# Antibody Fv variants against a FUR family transcriptional regulator

The target was a FUR family transcriptional regulator from Lachnospiraceae.

Target sequence: MSSEQVIDRLKDNGCRITKQRRLIVDVIMGNDHSSCKDIYYQVMAKDKTVGMATVYRMIRVLEDIGVVNRIDMIEINNE

Starting Fv, with heavy chain (HC) and light chain (LC) each numbered sequentially: VH: QVQLVQSGAEVKKPGASVKVSCKAFGYTFTDYFTHWVRQAPGQGLEWVGWIDTEFGETNYAQKFQGRVTMTRDTSISTAYMELSRLRSDDTAVYYCARQDEDGNNIYIWGQGTMVTVSS VL: DIQMTQSPSSVSASVGDRVTIACRASESIIFNVNWYQQRPGKAPQLLIYAADTLASGVPSRFSGSGSGTDFTLTINSLQPEDFATYYCQQQFDLELTFGGGTKLEIK

Backbone model:
């Protein structure tokens, strides 16, 4: 699933899409089986104003709409 | 007119519990985490925890784990912090606060609620 | 958790002075530090986030700098209304922590 497909799915579920949220999605989709903290570090390297709570909430939203699974790390759903 | 309005001062005995409320005005309550921060008289700020107001997930400082419960009622845009097994060193002003629009920084603060624990 | 060590604990200065307050993190937090001002009897107010970015409405005499473990808040040309206590705070970890505070007293 591409980042743009994820963005469209987020929009269809009523989620507001910001530059920060797009960045988080891009990083997540490029980093299968990464921890939340690893995702946070990569996001922060590109936009220093993004906090851990913002990343955590986006991961939770993606989990709720079936894009990712949380076990001990983020697992991208391939279905 | 973004505003957080907290419940009034409380006086409690050691061993009791206290529940502080924080009502949100002027913004979509579920769009932002709500934080709780306390300050003992003459002392510094101490983070207690946050609640994700949309999903109800919480994160507490280790010091308070097992004694604090954060909840919310989205129908009335209100967050709650309950602290149990109170002791005299829990005497403090308790603030609720909202993160900024980018979802990172504690930005909008309530007026504070004084909780006094004394025998 | 990440400890934030703030210094000095208090400082006395005159109107017009340049004041620098230091904050050190127990481990690298890259640039994940905020600064708050708390006037007596008031709730804290955000001054600076992401180490060096001024919050909305904050006068330009306030500035922040640093990265890694060492951070500073600078007030250029101190004004009477700057009498307050200043706190640093990290948001690198899920458990947020504040520095011990610096009380700024106007001579």
């Amino acid at each position: 699933m591409s980042s743009e497909q994820v963005i469209d799915r987020l929009k269809d579920n009523g989620c507001r899409i910001t530059k920060q949220r797009r960045l988080i999605v891009d990083v997540i989709m490029g980093n299968d089986h990464s921890s939340c903290k690893d995702i946070y570090y990569q996001v922060m390297a590109k936009d220093k104003t993004v906090g851990m709570a913002t990343v955590y909430r986006m991961i939770r939203v993606l989990e709720d709409i079936g894009v990712v699974n949380r076990i001990d790390m983020i697992e991208i759903n391939n279905e | 007119q973004v505003q957080l309005v907290q419940s009034g001062a409380e006086v409690k005995k050691p061993g009791a519990s206290v529940k502080v409320s924080c009502k949100a005005f002027g913004y979509t309550f579920t769009d932002y985490f709500t934080h709780w921060v306390r300050q003992a008289p003459g002392q510094g700020l101490e983070w207690v925890g946050w609640i994700d107001t949309e999903f109800g997930e919480t994160n507490y400082a280790q010091k308070f784990q097992g004694r604090v419960t954060m909840t919310r009622d989205t129908s009335i845009s209100t967050a709650y912090m309950e602290l149990s097994r109170l002791r005299s060193d829990d005497t403090a002003v308790y603030y609720c606060a909202r993160q900024d629009e980018d979802g990172n920084n504690i930005y909008i603060w309530g007026q504070g609620t004084m909780v006094t624990v004394s025998s | 958790d990440i400890q934030m060590t703030q210094s000095p604990s208090s400082v006395s200065a005159s109107v017009g002075d340049r004041v620098t307050i230091a904050c050190r993190a127990s481990e690298s937090i890259i640039f994940n530090v905020n600064w708050y001002q708390q006037r007596p009897g008031k709730a804290p107010q955000l001054l600076i986030y992401a180490a060096d970015t001024l919050a909305s409405g904050v006068p330009s005499r306030f500035s922040g700098s640093g990265s890694g473990t060492d951070f500073t808040l600078t007030i250029n040309s101190l004004q009477p209304e700057d009498f307050a206590t200043y706190y640093c705070q990290q948001q690198f970890d899920l458990e947020l922590t504040f520095g011990g505070g610096t009380k700024l007293e106007i001579k």

All structures and outcomes came from comparing computed models of the complex, and none was measured.

## 1. LC I30V

In the LC I30V variant, the predicted interaction with the target was strengthened. The starting design could not be placed reliably on the target, whereas the variant could, with this CDR-L1 valine resting against target M44. The shorter side chain may have fitted that helix more easily, though there were no starting contacts to compare. The variant became the incumbent.

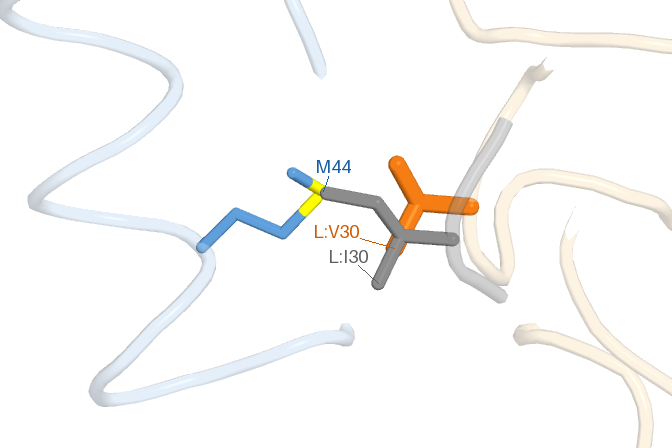
LC I30V beside target M44, with the old side chain gray, the new one orange and the target in blue. Dashes in these pictures mark polar contacts in a single prediction; the text follows the consensus of the predictions, so the two can differ.

## 2. HC E57N

For HC E57N, the computed verdict on binding was unfavorable. The CDR-H2 glutamate had formed a salt bridge with target R60, and with asparagine the model found no dependable binding mode. A neutral amide was probably a poorer partner for this arginine-bearing helix. The mutation was dropped.

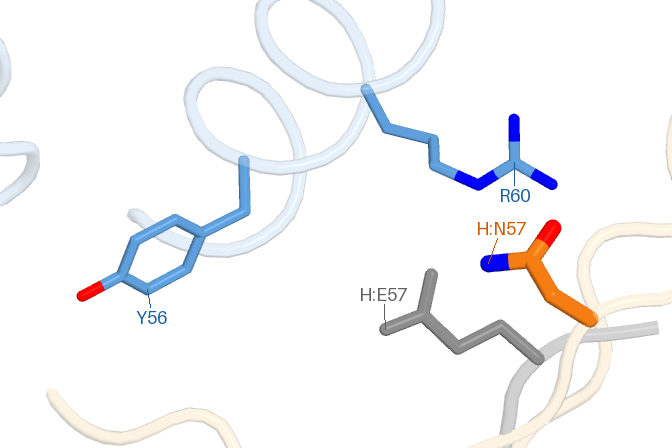
HC E57N with target Y56 and R60.

## 3. LC L94I

Mutant LC L94I showed diminished predicted binding. Leucine in CDR-L3 had nestled against target M52, A53 and Y56, but isoleucine left the complex uncertain. The two are similarly hydrophobic, so shape was the likely cause: isoleucine branches closer to the backbone. Leucine stayed.

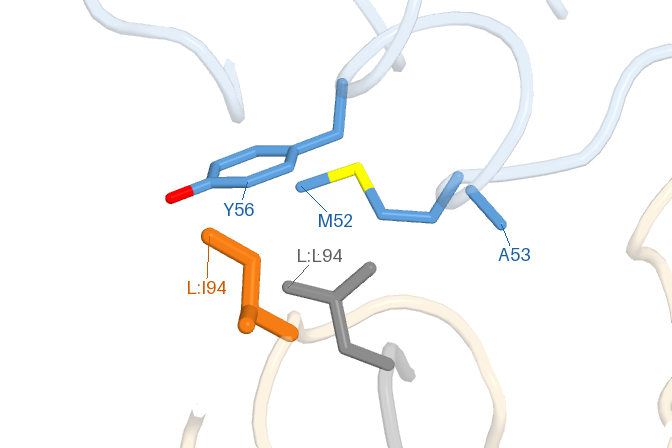
LC L94I with target M52, A53 and Y56.

## 4. HC N104G

Owing to HC N104G, the modelled complex strengthened. The CDR-H3 asparagine had only grazed target G51, while glycine made a backbone hydrogen bond to target T54, which HC D102 ceased to do. HC G103 gained a backbone-to-backbone bond with target G51, and HC E57 settled against target Y56. Removing the side chain may have let the loop lie better against the target. The mutation was carried forward.

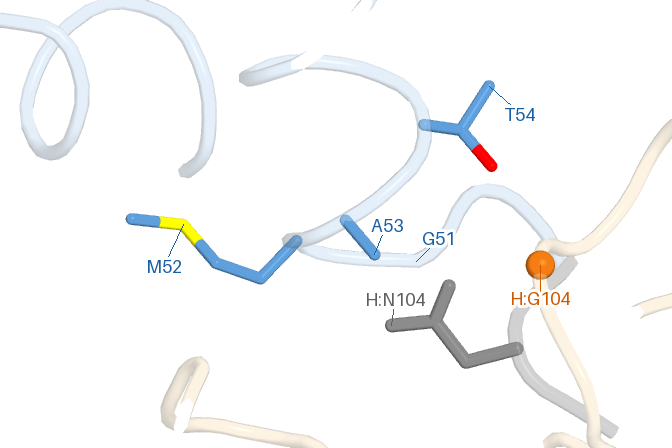
HC N104G with target G51, M52, A53 and T54.

## 5. HC F55Q

The predicted effect of HC F55Q on binding, judged against the incumbent, was a large reduction. The CDR-H2 phenylalanine had lain against target R60 and D64, a helical turn apart. The glutamine variant had no trustworthy placement and was discarded. A flexible polar side chain presumably could not replace the ring's broad surface.

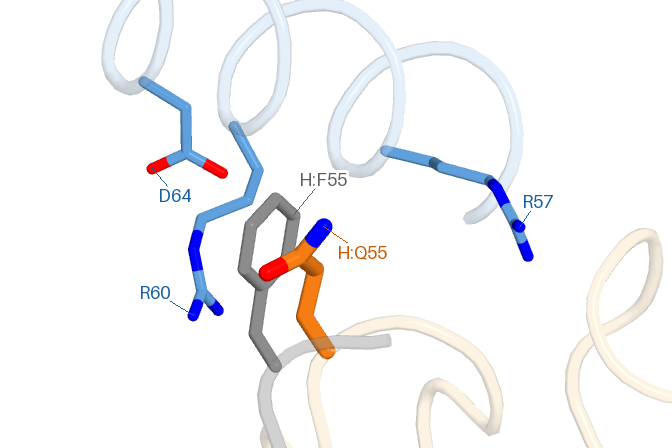
HC F55Q with target R57, R60 and D64.

## 6. HC F55H and HC G104R

In the variant with HC F55H and HC G104R, the computed interaction was greatly weakened. Phenylalanine had covered target R60 and D64, and glycine had bonded to target T54; afterwards no clear arrangement emerged. Histidine's polarity or arginine's bulk and charge could have been responsible, and neither mutation was kept.

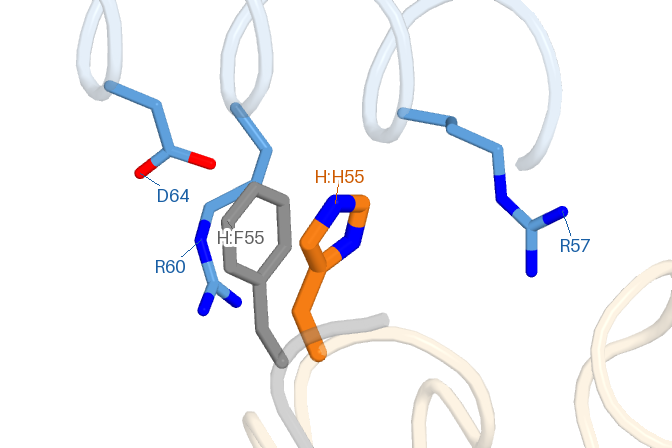
HC F55H with target R57, R60 and D64.

## 7. HC G103L

For HC G103L, the predicted verdict was neutral. Leucine retained glycine's backbone bond with target G51 and added packing against target T49. HC E101 also gained packing and a salt bridge with target R21, and HC D102 a hydrogen bond to target T18. The contacts did not explain why these additions brought no benefit. The incumbent kept glycine.

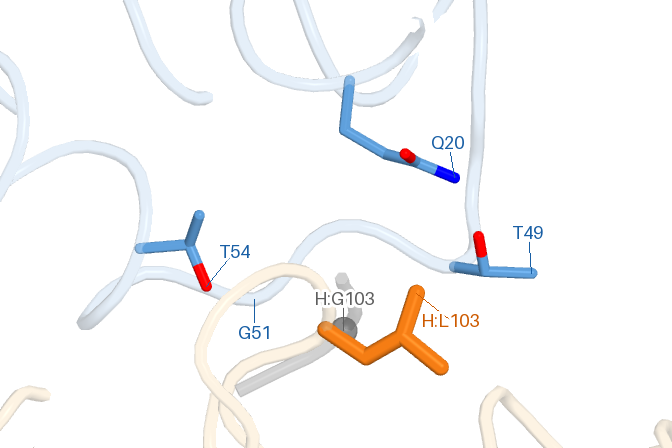
HC G103L with target Q20, T49, G51 and T54.

## 8. HC D31L

Mutant HC D31L had diminished binding in the prediction. The CDR-H1 aspartate had only brushed target R57, and leucine made similarly faint contact with target R16 and R57. An acid near these arginines may have offered longer-range attraction that leucine lacked. Aspartate was retained.

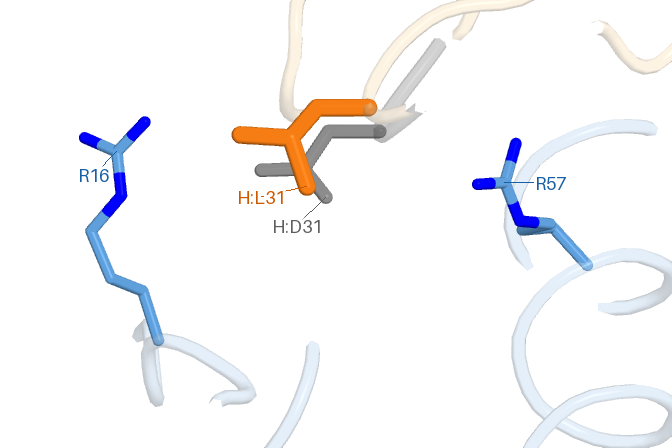
HC D31L with target R16 and R57.

## 9. HC F55N

Owing to HC F55N, the predicted complex weakened sharply. Where phenylalanine had rested on target R60 and D64, asparagine left the Fv without a convincing position. As with glutamine, this suggested that an amide could not substitute for the nonpolar ring. The incumbent stood.

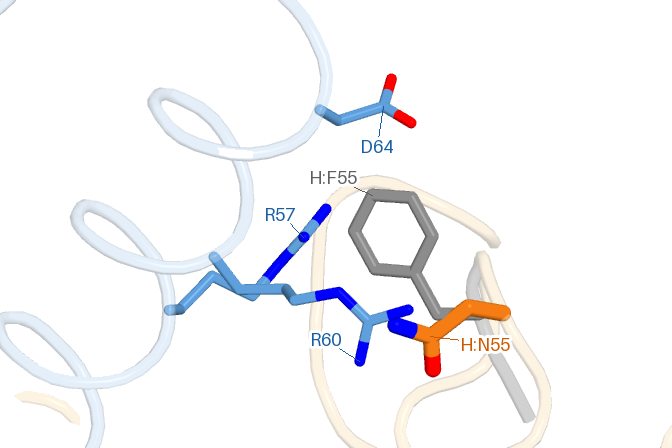
HC F55N laid onto the earlier design's pose, with target R57, R60 and D64.

## 10. HC E57D

The computed effect of HC E57D, relative to the incumbent, was neutral. Aspartate held the salt bridge with target R60 but gave up glutamate's hydrogen bond and packing with target Y56. Taken with HC E57N, this suggested that charge mattered more here than length. Glutamate remained.

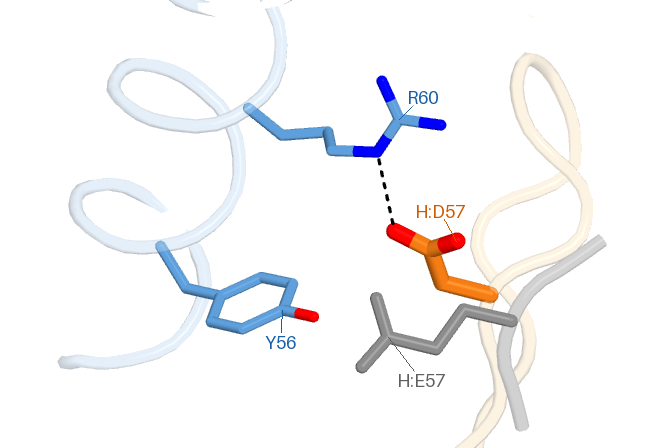
HC E57D with target Y56 and R60.

## 11. HC Q99W and HC D102S

In the variant with HC Q99W and HC D102S, the predicted interaction was much weaker. Glutamine had lightly touched target A53, and the aspartate's backbone had bonded to target Q20. The variant could not be placed with confidence. Tryptophan may have crowded CDR-H3, but this trial did not separate the mutations, and the pair was dropped.

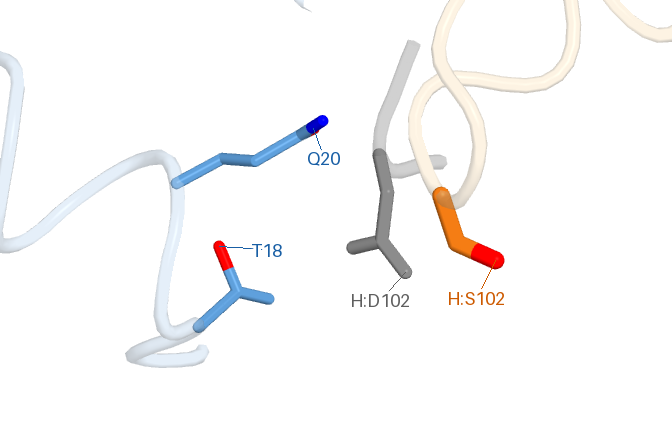
HC D102S with target T18 and Q20.

## 12. HC T30W and LC L94V

For HC T30W with LC L94V, the modelled verdict was strongly unfavorable. The CDR-H1 threonine had bonded through its backbone to target R57, and the leucine had sat against target M52, A53 and Y56. No reliable complex remained. Valine branches early, like isoleucine, but the bulky tryptophan could equally have been at fault. Neither was adopted.

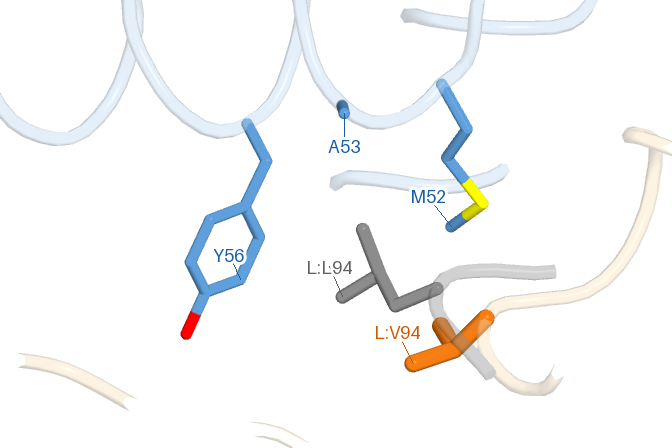
LC L94V with target M52, A53 and Y56.

## 13. LC V30Y

Mutant LC V30Y preserved predicted binding. Tyrosine leaned on target M44 as valine had, suggesting room for a ring. HC G103 gained a backbone hydrogen bond to target Q20, while the salt bridges from HC E57 to target R60 and from LC D93 to target K37 disappeared. These shifts may have offset one another. Valine stayed.

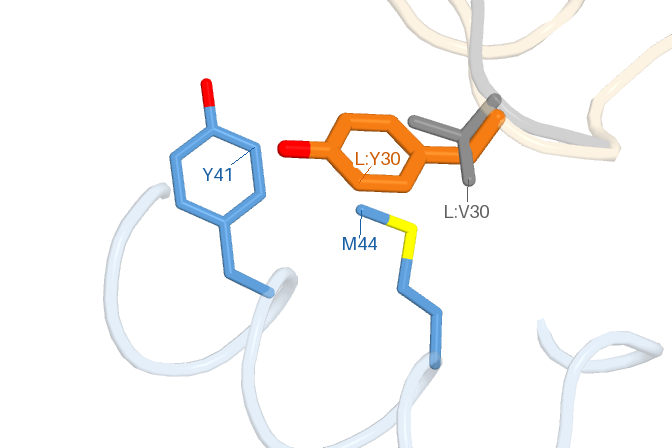
LC V30Y with target Y41 and M44.

## 14. HC E101S and LC L94W

With HC E101S and LC L94W together, the computed complex weakened greatly. Glutamate had paired with target R16, and leucine had fitted against target M52, A53 and Y56; the variant's position was unresolved. Lost charge, an oversized ring or both could have accounted for this. The incumbent was unchanged.

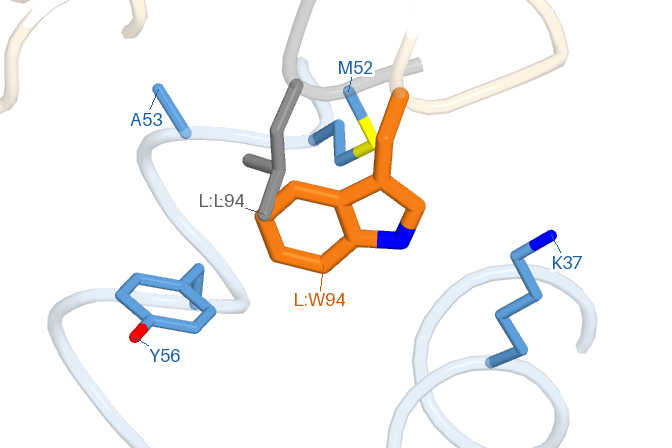
LC L94W with target K37, M52, A53 and Y56.

## 15. LC A50V

The predicted effect of LC A50V, judged against the incumbent, was an improvement. The CDR-L2 alanine had contacted target K48 and T49, whereas valine lay against K48 alone. HC E101 gained a salt bridge with target R21, but HC E57 lost its bridge to target R60, and HC G103 its backbone bond with target G51. Valine may have covered the lysine's hydrocarbon stem better, though these mixed changes did not clearly explain the gain. The variant became the incumbent.

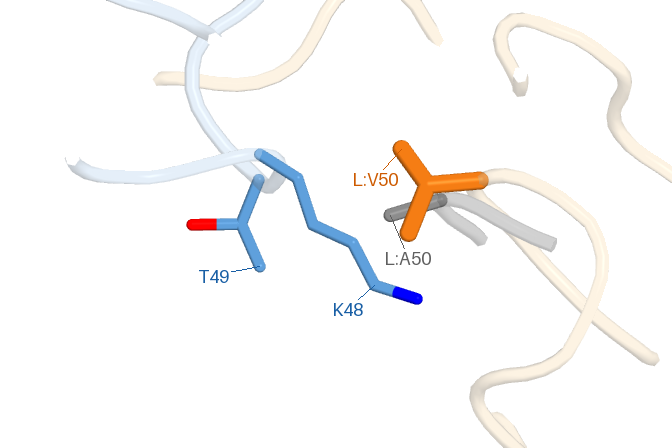
LC A50V with target K48 and T49.

## 16. HC E101D

In the HC E101D variant, the modelled interaction was weakened. Aspartate kept glutamate's salt bridges with target R16 and R21. HC W50 gained packing with target Y56, LC V50 did so with target T49, and HC E54 paired with target R57. However, LC F31 lost its packing with target M44, and LC F92 its backbone bond to target K37. The shorter acid may have shifted the Fv at the light chain's expense. Glutamate was kept.

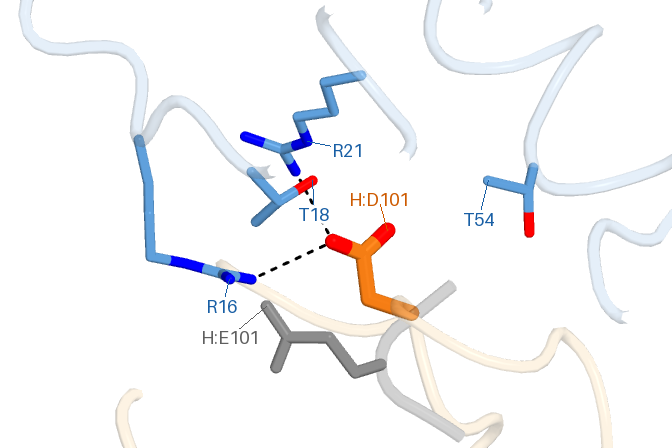
HC E101D with target R16, T18, R21 and T54.

## 17. HC D102S and HC G104S

For HC D102S with HC G104S, the predicted verdict was favorable. In the incumbent, HC D102 had only skimmed target Q20 and T49, and HC G104 had just reached target G51. HC S102 hydrogen-bonded to target Q20 and used its backbone to engage target G51 and T54, while HC S104 bonded to the backbone of target T49.

HC G103 gained a backbone bond to target T54, and HC E54 and E57 formed salt bridges with target R57 and R60, respectively. HC D31 lost a backbone bond to target R57. Small polar side chains seemed to suit this stretch of CDR-H3, although neither serine could be credited alone. Both were kept.

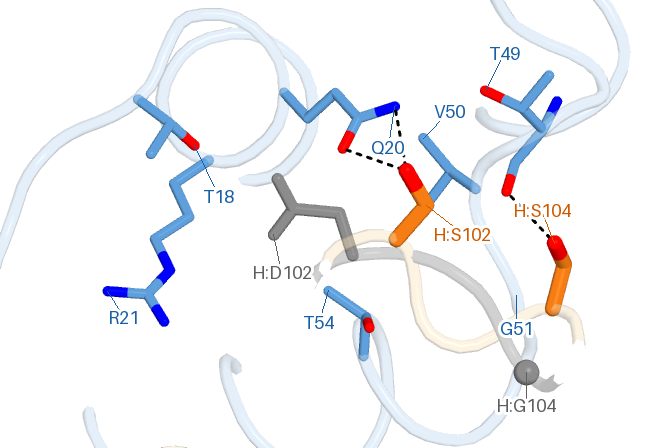
HC D102S and HC G104S with target Q20, T49, G51 and T54 and their neighbors.

## The resulting design

The best design overall was: VH: QVQLVQSGAEVKKPGASVKVSCKAFGYTFTDYFTHWVRQAPGQGLEWVGWIDTEFGETNYAQKFQGRVTMTRDTSISTAYMELSRLRSDDTAVYYCARQDESGSNIYIWGQGTMVTVSS VL: DIQMTQSPSSVSASVGDRVTIACRASESIVFNVNWYQQRPGKAPQLLIYVADTLASGVPSRFSGSGSGTDFTLTINSLQPEDFATYYCQQQFDLELTFGGGTKLEIK

It differed from the start by LC I30V, LC A50V, HC D102S and HC N104S. Its predicted binding ranked far above the start's, and its interface was modelled with moderate confidence.

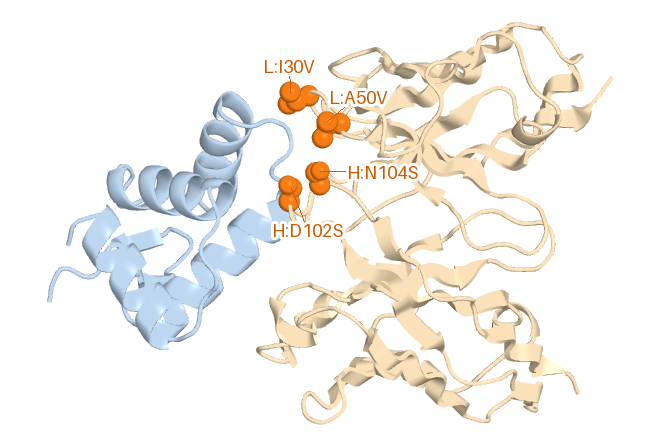
The whole final complex, with the target pale blue, the binder pale orange and side chains that differ from the start as orange spheres.

## What the predictions favored

The predictions favored specific nonpolar shapes against the target's helical surface: phenylalanine at HC 55 over target R60, V61 and D64, and leucine at LC 94 against target M52, A53 and Y56. Valine or tyrosine at LC 30 suited target M44, and valine at LC 50 suited target K48. LC F31 and F92 added aromatic packing but were never varied.

They also favored acids facing the target's arginines: aspartate at HC 31 and glutamate at HC 101 near target R16, and either acid at HC 57 near target R60, although that salt bridge came and went. At HC 102 to 104, serine, glycine and serine did best, hydrogen-bonding with target Q20, T49, G51 and T54. Leucine was tolerated at HC 103.

By these predictions, the changes to avoid were amides at HC 55, isoleucine at LC 30 or LC 94, neutral replacements at HC 31 or HC 57, and a shorter acid at HC 101. Every variant that introduced tryptophan also fared badly, but each carried another mutation, so the case against bulk remained tentative.